Biochemist: What are the two sequences?

Structural biologist: The target is a bacterial flavodoxin-like domain-containing protein: MAKKILVAYGSKYGGTAEIAEEIGKVLKQEALEVDVHSADHVSNPARYDAFVIGSGVYAGMWRKEAVNFVKNNEKLLADKPVWIFSSGPTGEGDIKDLMSGWEYPGKIRPAIESIKPREITVFHGVADPEKMSFFDKLILKMVKAPSGDFRKWEAITDWAKGIAAELNK

The starting design is a 64-residue minibinder: EVDPRFIRALNRLLELLREAGVDESIIREYEELIRKLMNGEIDPDDIEEFVEANPDIFEEAAKR

Predicted starting complex, target first:
């Protein structure tokens, strides 16, 4: 029987939703049954065998729907395989440098410590000024981060393949 | 805990508002929101709402 996987995400402008869909596509190509949903549109999470949960990072935080999903389902998630991702930084360079070592928001740290995810990662993101709120554009300017699409799709798909390899053992 | 880069960005905007001579009541309210964010009392959405309600003030301060 193929494992049933949920990819749950929080996304403000669609960039992280596209990452989540690509992860789901790779997992499906590796013979897994996958649902990809915004974290606030998930019914009955107990039916899934494993989880990939992530969010875009805005102002150093995850989307509320992704935070709420992790917190509200902490007990369930602690008993199943979980992978965590964030998406956000623009600019060339290594994620560790761009994020100064940040991996996930402090608000979910107690839940993360209980869940013990198999892996936590951060991907480059996209900043499209035509879609962004005034506030998010202002913050981008203040942190001197470039606009544009910096997503490294090979890194994203390789990560998803690693998840599939672990789940297909 | 809030990303230190975001906190530095908010504090840079605070200084730009002061340099621009913005109404002290607006500066005080903005400063209060930063403090509440750092204490975990609010989310960044509350600061975004405040900034979006005062776009001319923040846009002009950020132009330097």
């Amino acid at each position: 029987m193929a494992k049933k996987i949920l990819v749950a995400y929080g996304s403000k402008y669609g960039g992280t939703a596209e990452i989540a869909e690509e992860i789901g596509k790779v997992l499906k190509q590796e013979a897994l049954e996958v649902d990809v949903h915004s974290a606030d549109h998930v019914s009955n999470p107990a039916r899934y065998d494993a989880f990939v949960i992530g969010s875009g990072v805005y102002a150093g935080m995850w989307r509320k729907e992704a935070v709420n999903f992790v917190k509200n389902n902490e007990k369930l998630l602690a008993d199943k395989p979980v992978w965590i991702f964030s998406s956000g930084p623009t600019g060339e360079g290594d994620i560790k440098d761009l994020m100064s070592g940040w991996e996930y928001p402090g608000k979910i740290r107690p839940a993360i410590e209980s869940i013990k995810p198999r892996e936590i990662t951060v991907f480059h993101g996209v900043a499209d000024p035509e879609k962004m709120s005034f506030f998010d554009k202002l913050i981008l300017k203040m942190v001197k981060a470039p606009s544009g699409d910096f997503r490294k799709w090979e890194a994203i798909t390789d990560w998803a393949k690693g998840i599939a390899a672990e789940l297909n053992k | 805990e809030v990303d230190p880069r975001f906190i530095r960005a908010l504090n840079r905007l605070l200084e730009l508002l002061r340099e621009a001579g913005v109404d002290e009541s607006i500066i005080r309210e903005y400063e209060e929101l930063i403090r509440k964010l750092m204490n975990g009392e609010i989310d960044p959405d509350d600061i975004e709402e405040f900034v979006e309600a005062n776009p001319d003030i923040f846009e002009e301060a950020a132009k330097r």

Biochemist: And the site?

Structural biologist: The target offers a hydrophobic helical patch of Phe134, Phe135, Leu138, Ile139 and Met142, beside loops carrying Ala59, Gly60, Met61 and Trp102. Its charged residues nearby include Lys12, Arg63, Lys64 and Lys107. The binder meets it with its N-terminus and its first, third and fourth helices. All structures and outcomes here are predictions, and none rests on a binding measurement.

Biochemist: What happens when binder alanine 9 goes to arginine and leucine 13 to methionine?

Structural biologist: Predicted affinity is about unchanged, so the start remains the parent sequence. Arg9 lies against target Val143 instead of Met142, while Met13 covers target Leu138 and Met142 as leucine does. One flexible hydrophobic side chain seems to stand in for another.

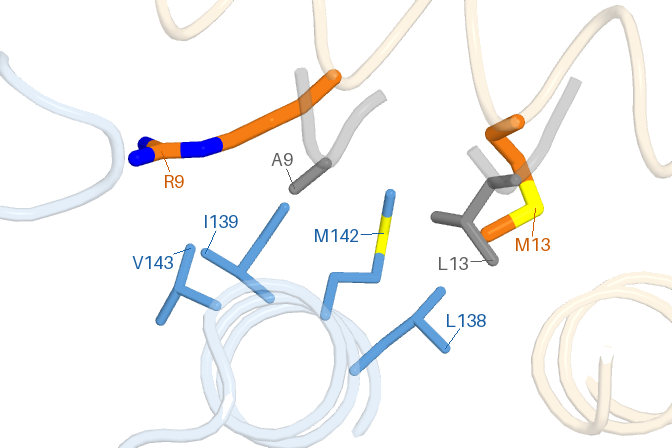
Alanine 9 to arginine and leucine 13 to methionine near target Leu138, Met142 and Val143, with old side chains gray, new ones orange and target residues blue. These views use one predicted model apiece and draw its polar contacts as dashes; the text follows the consensus of the predictions, so the two can differ.

Biochemist: Glutamate 1 to serine, with phenylalanine 6 to glycine?

Structural biologist: This variant comes out ahead in the prediction and becomes the parent sequence. Glu1 only grazes the target, whereas Ser1 makes backbone hydrogen bonds with target Trp102 and Gly106. Gly6 gives up the ring's packing on target Ala59, Phe135 and Ile139, but binder Leu10 now reaches Ile139, and binder Asp45 pairs with target Arg63. Removing bulk may let the helix settle closer, though neither mutation can be credited alone.

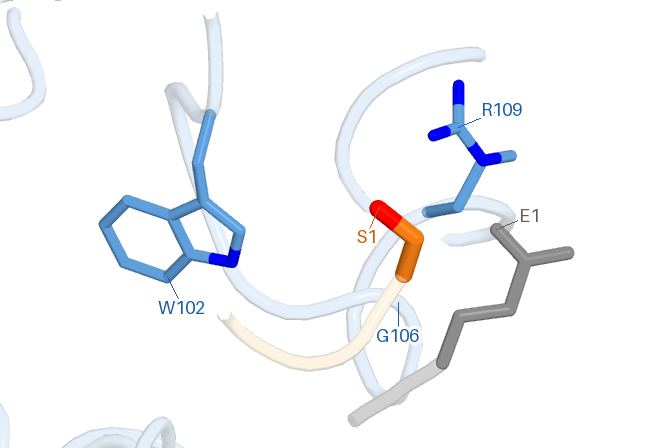
Glutamate 1 to serine, with target Trp102, Gly106 and Arg109.

Biochemist: Arginine 5 to alanine and leucine 13 to isoleucine, both in the first helix?

Structural biologist: The pair is computed to be roughly neutral and is not kept. Ala5 loses arginine's hydrogen bond to the backbone of target Leu98, which suggests that bond is dispensable. Ile13 preserves the packing on target Leu138 and Met142.

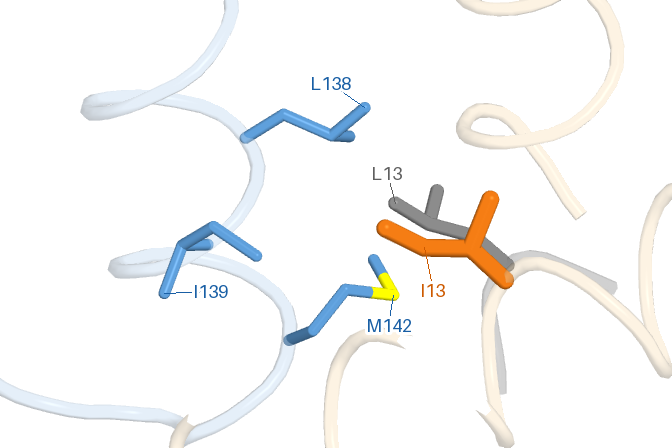
Leucine 13 to isoleucine, with target Leu138, Ile139 and Met142.

Biochemist: How about leucine 10 to tyrosine and leucine 13 to serine?

Structural biologist: Predicted affinity is lower. Tyr10 trades packing on target Phe135 and Ile139 for a hydrogen bond to the Ala59 backbone, and Ser13 keeps target Met142 but loses Leu138. One polar bond probably cannot repay the lost hydrophobic cover.

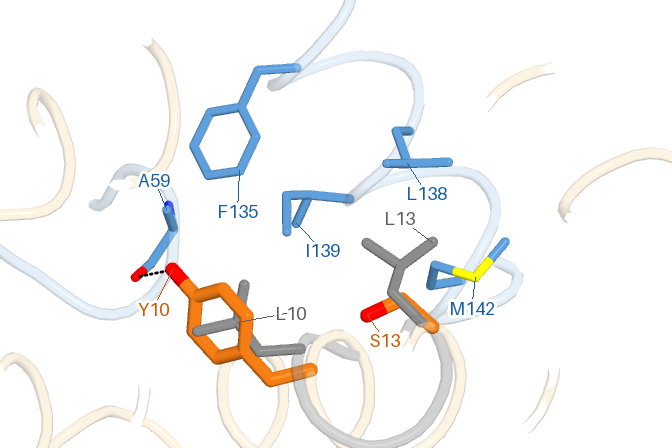
Leucine 10 to tyrosine and leucine 13 to serine, with target Ala59, Phe135, Leu138, Ile139 and Met142.

Biochemist: Arginine 5 to phenylalanine, with glutamate 48 to methionine in the third helix?

Structural biologist: That comes out far behind in the prediction. Phe5 stays on target Val143 without the bond to Leu98. Met48 still touches target Phe135, but loses glutamate's salt bridge with Lys12 and hydrogen bond to Ser133. Since alanine is tolerated at position 5, I suspect the missing carboxylate, although the new ring could contribute.

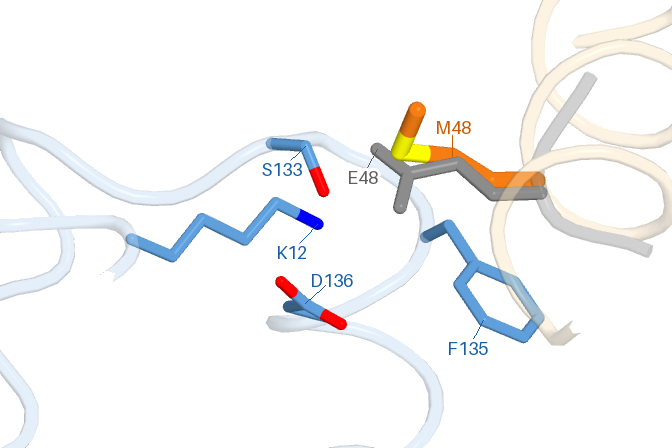
Glutamate 48 to methionine, with target Lys12, Ser133, Phe135 and Asp136.

Biochemist: Leucine 10 to aspartate and lysine 63 to phenylalanine?

Structural biologist: The combination is computed to be strongly unfavorable. Near the binder's C-terminus, Phe63 gains packing on target Leu138 and Lys141, but Asp10 loses leucine's hold on target Phe135 and Ile139. A charge beside those nonpolar residues is likely costly, because it must shed water without finding a partner.

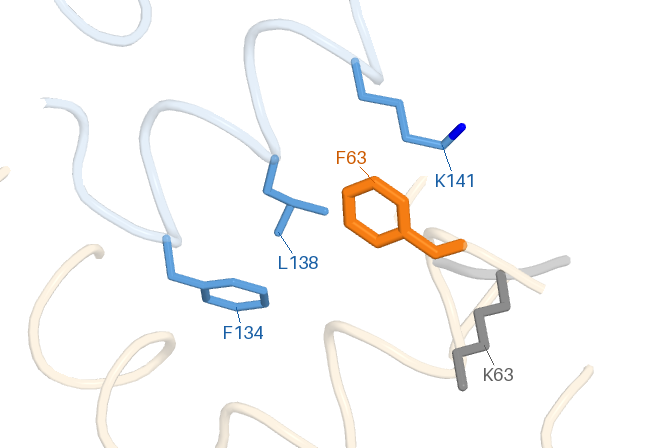
Lysine 63 to phenylalanine, with target Phe134, Leu138 and Lys141.

Biochemist: And leucine 10 to aspartate with aspartate 43 to glutamate?

Structural biologist: Predicted affinity is again much lower. The longer Glu43, in a binder loop, reaches target Lys64 and forms a salt bridge with Lys107, while Asp10 only brushes target Ile139. Two large losses sharing Asp10 point toward that mutation.

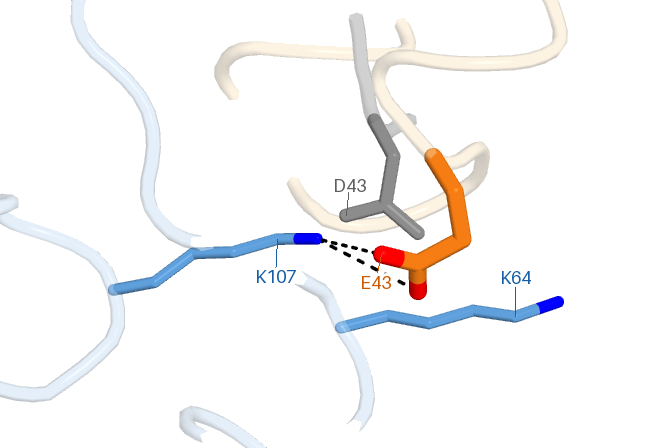
Aspartate 43 to glutamate, with target Lys64 and Lys107.

Biochemist: What about glutamate 48 to tyrosine and glutamate 52 to valine?

Structural biologist: The variant falls far behind in the prediction, with no reliable bound arrangement from which to read new contacts. In the parent sequence, Glu48 engages target Lys12 and Ser133, and Glu52 hydrogen-bonds to the backbone of target Phe134 and Phe135. Removing both carboxylates plausibly leaves the third helix unanchored.

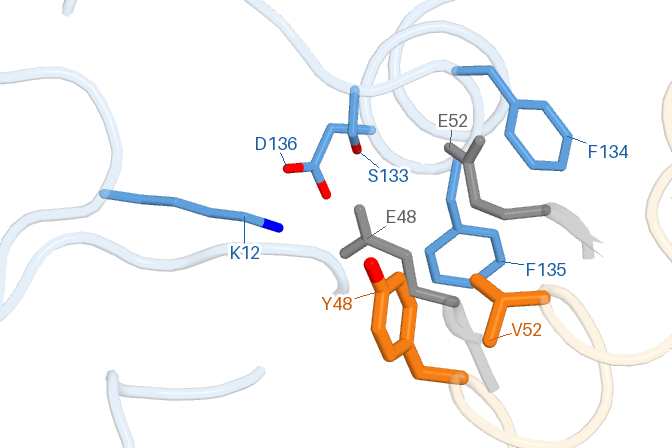
Glutamate 48 to tyrosine and glutamate 52 to valine, with target Lys12, Ser133, Phe134 and Phe135.

Biochemist: Aspartate 3 to serine and isoleucine 27 to valine?

Structural biologist: These are computed to be favorable, and the variant becomes the parent sequence. Like aspartate, Ser3 shares a backbone hydrogen bond with target Gly60 and rests on Gly60 and Trp102. Position 27, in the second helix, stays off the interface. Binder Pro4 gains target Ser100, while contacts with target Leu98 and Leu138 are lost, so the contacts do not clearly explain the gain.

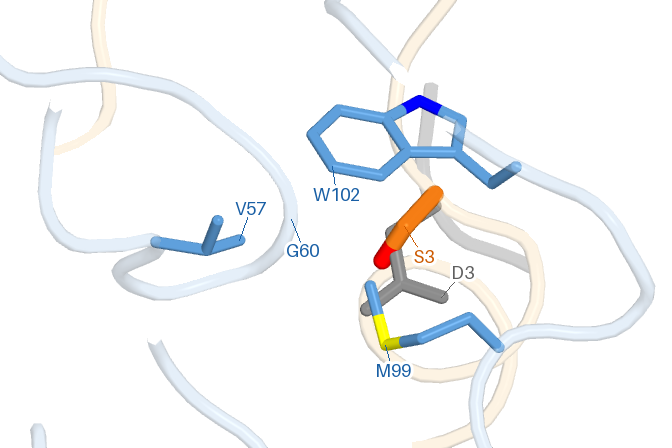
Aspartate 3 to serine, with target Val57, Gly60, Met99 and Trp102.

Biochemist: Serine 3 back to aspartate, with proline 44 to arginine?

Structural biologist: Predicted affinity is much lower. Asp3 hydrogen-bonds to target Trp102 but leaves Gly60. Pro44, in the third helix, sits on target Ala59 and Met61; arginine keeps Met61 and adds Tyr58, Phe135 and a salt bridge with Asp136, but approaches the positive Lys12. That repulsion, or the loosened binder N-terminus, may outweigh the additions.

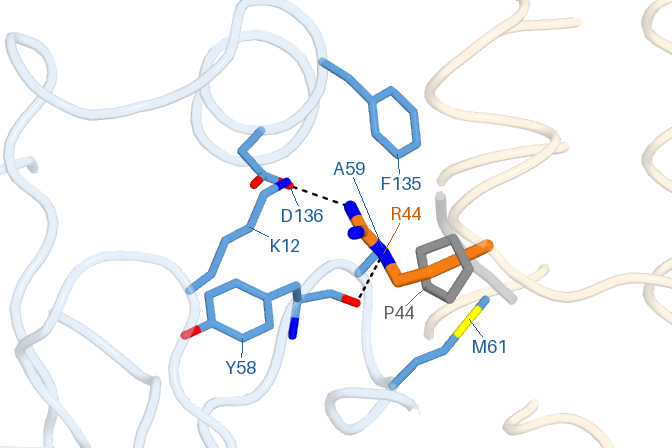
Proline 44 to arginine, with target Lys12, Tyr58, Ala59, Met61 and Asp136.

Biochemist: Arginine 8 and leucine 13, both to phenylalanine?

Structural biologist: Together they are computed to be highly unfavorable. Position 8 hardly meets the target either way. Phe13 adds target Leu138 to Met142, but binder Leu10 loses target Ile139. Perhaps the ring props the helix away from the patch.

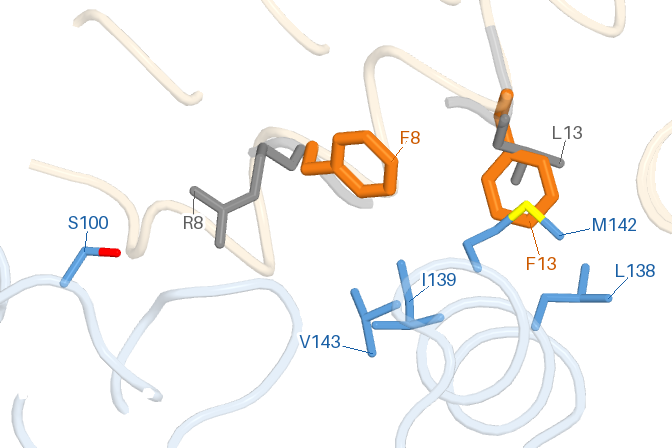
Arginine 8 and leucine 13 to phenylalanine, with target Ser100, Leu138, Ile139 and Met142.

Biochemist: Valine 2 to tyrosine and glycine 6 to methionine?

Structural biologist: This comes out well behind in the prediction. Tyr2 moves from target Gly60 to Met61, and Met6 presses on target Ala59, which glycine only skims. Binder Ser1 and Ser3 lose their backbone bonds to target Trp102 and Gly60, respectively, suggesting that the added bulk displaces the N-terminus.

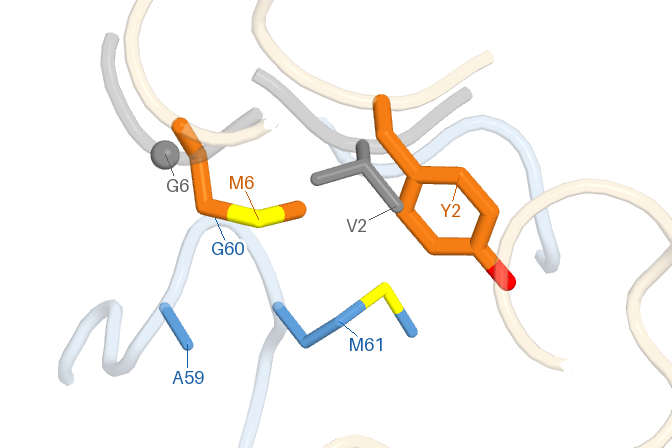
Valine 2 to tyrosine and glycine 6 to methionine, with target Ala59, Gly60 and Met61.

Biochemist: Serine 1 to leucine, with isoleucine 42 to alanine?

Structural biologist: Predicted affinity is far lower. Leu1 lies against target Gly106 and Lys107 but lacks serine's backbone hydrogen bonds, which may need a small residue to line up. Loop position 42 scarcely touches the target, though trimming it could disturb the binder's own packing.

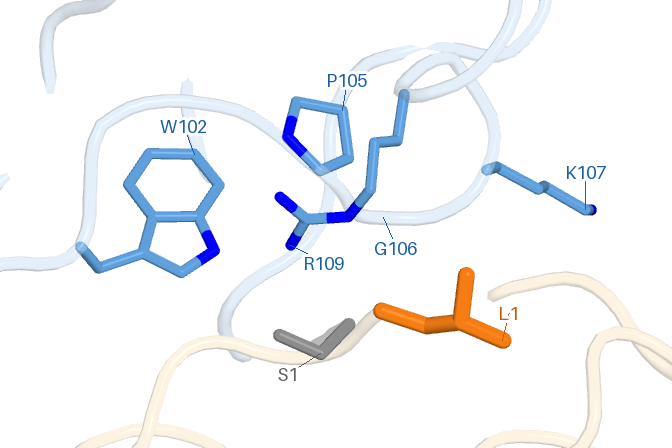
Serine 1 to leucine, with target Trp102, Gly106 and Lys107.

Biochemist: Glycine 6 to alanine and phenylalanine 58 to arginine?

Structural biologist: The pair is computed to be very unfavorable. Ala6 contacts target Ala59, while binder Ser3 and Pro4 lose packing on target Gly60 and Trp102, respectively. In the fourth helix, Arg58 still meets target Phe134, but replaces an aromatic partner with a charged one. Either crowding at 6 or the charge at 58 could be responsible.

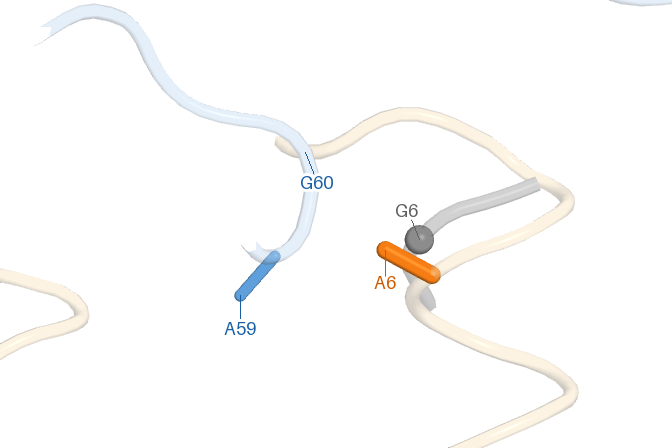
Glycine 6 to alanine, with target Ala59 and Gly60.

Biochemist: Proline 4 to isoleucine and arginine 5 to leucine?

Structural biologist: They come out behind in the prediction. Ile4 abandons proline's place on target Ser100 and Trp102. Arg5, which in this parent sequence bonds to the backbone of target Thr90 and touches Val143, gives way to a leucine on Met99. Binder Ser1 and Ser3 also lose backbone bonds, so proline's rigidity may help organize this end.

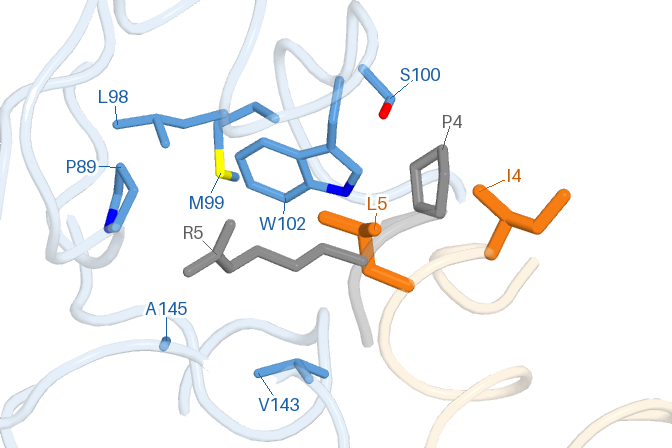
Proline 4 to isoleucine and arginine 5 to leucine, with target Met99, Ser100, Trp102 and Val143.

Biochemist: Arginine 5 to tryptophan, with leucine 13 to asparagine?

Structural biologist: Predicted affinity is lower. Trp5 spans target Val143 and Ala145 but gives up the Thr90 bond. Asn13 touches target Leu138 as well as Met142, yet a polar amide probably suits them poorly, in keeping with the Ser13 variant.

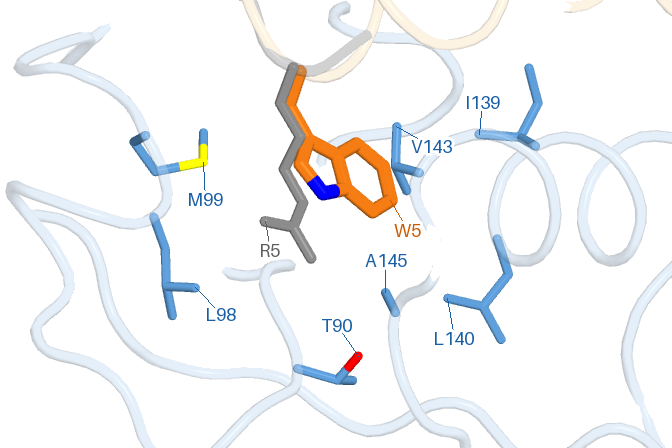
Arginine 5 to tryptophan, with target Thr90, Val143 and Ala145.

Biochemist: Leucine 10 to valine and glutamate 59 to phenylalanine?

Structural biologist: This variant is computed to be strongly unfavorable. Phe59 rests on target Phe134 as glutamate does, while the shorter Val10 loses target Phe135 and only grazes Ile139. Position 10 seems to need leucine's reach as well as its hydrophobicity.

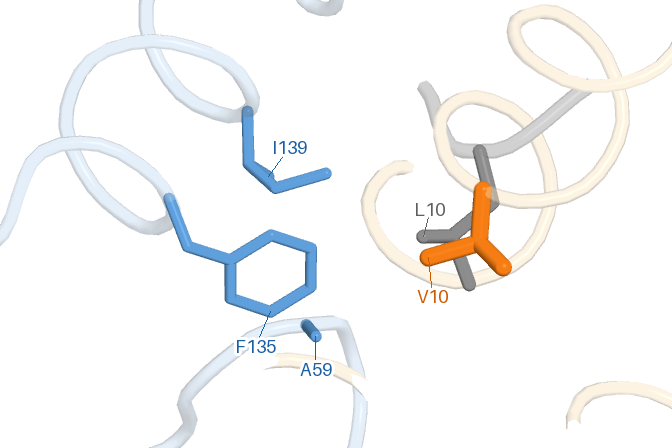
Leucine 10 to valine, with target Ala59, Phe135 and Ile139.

Biochemist: Valine 2 to threonine and lysine 63 to isoleucine?

Structural biologist: It comes out behind in the prediction. Thr2 shifts from target Gly60 to Met61, as tyrosine does, and binder Pro4 loses target Trp102. Position 63 remains marginal to target Lys141, so the disturbed N-terminus is the likelier cause.

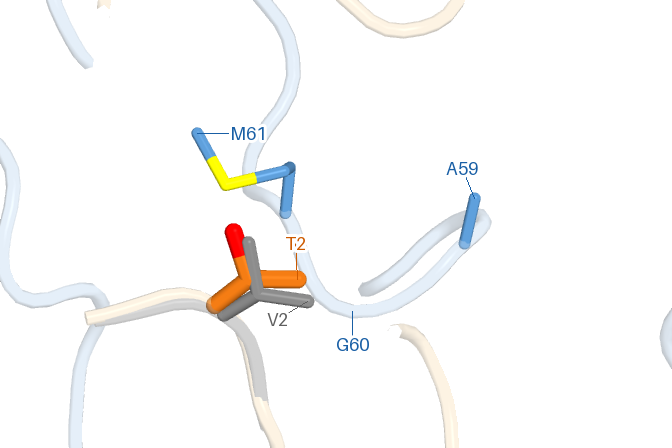
Valine 2 to threonine, with target Ala59, Gly60 and Met61.

Biochemist: Alanine 9 to proline and aspartate 45 to glutamate?

Structural biologist: Predicted affinity is much lower. Glu45 keeps the salt bridge with target Arg63, and Pro9 adds target Ala59 to alanine's contact with Ile139. However, the binder shifts on the target, and its Ser1 loses its backbone bonds. Proline lacks the amide hydrogen a helix needs, so it may distort this one.

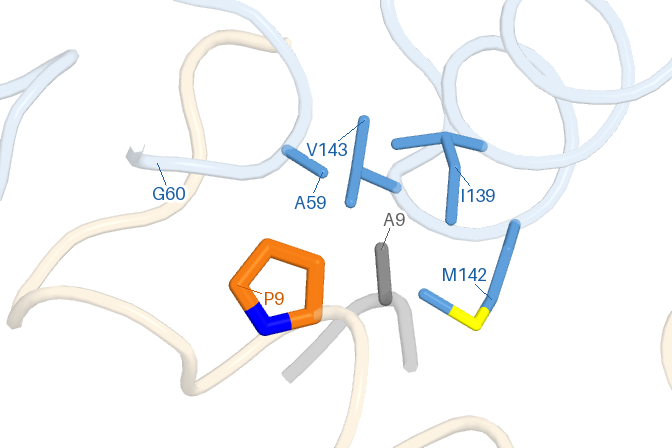
Alanine 9 to proline, with target Ala59, Gly60, Ile139 and Met142.

Biochemist: Which design is best overall?

Structural biologist: The one carrying glutamate 1 to serine, aspartate 3 to serine, phenylalanine 6 to glycine and isoleucine 27 to valine. It comes out far ahead of the start in the prediction, with a confidently modelled interface: SVSPRGIRALNRLLELLREAGVDESIVREYEELIRKLMNGEIDPDDIEEFVEANPDIFEEAAKR

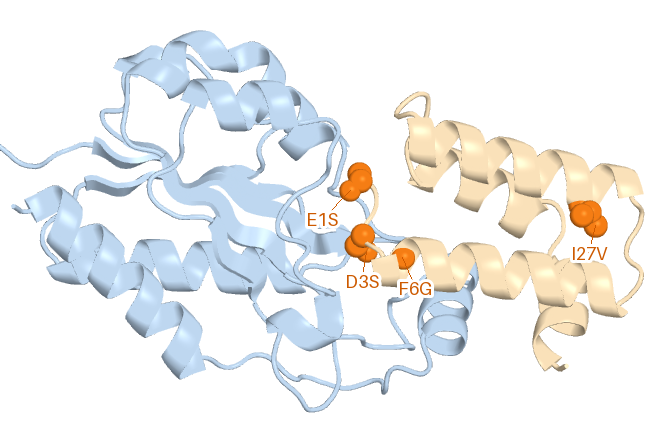
The final complex, with the target pale blue, the binder pale orange and side chains that differ from the start as orange spheres.

Biochemist: So what does this target want from a binder?

Structural biologist: The mutations come in pairs, so preferences at single positions are inferences. The predictions favor a compact N-terminus, with binder Ser1, Val2, Ser3 and Pro4 fitted against target Gly60, Trp102 and Gly106, and glycine at position 6 leaving room for target Ala59.

On the hydrophobic patch, they favor binder Leu10 against target Phe135 and Ile139, a medium-sized nonpolar side chain at 13 against Met142, and Phe58 against Phe134. Binder Glu48 and Glu52 appear to anchor the third helix at target Lys12 and the Ser133 to Phe135 stretch, supported by binder Pro44 on target Met61 and binder Asp45 at target Arg63.

The predictions argue against bulk at binder positions 1, 2 and 6, proline at 9, charged, shorter or aromatic residues at 10, polar or aromatic ones at 13, and removing the carboxylates at 48 and 52. Extra peripheral contacts do not appear to make up for disturbing these positions.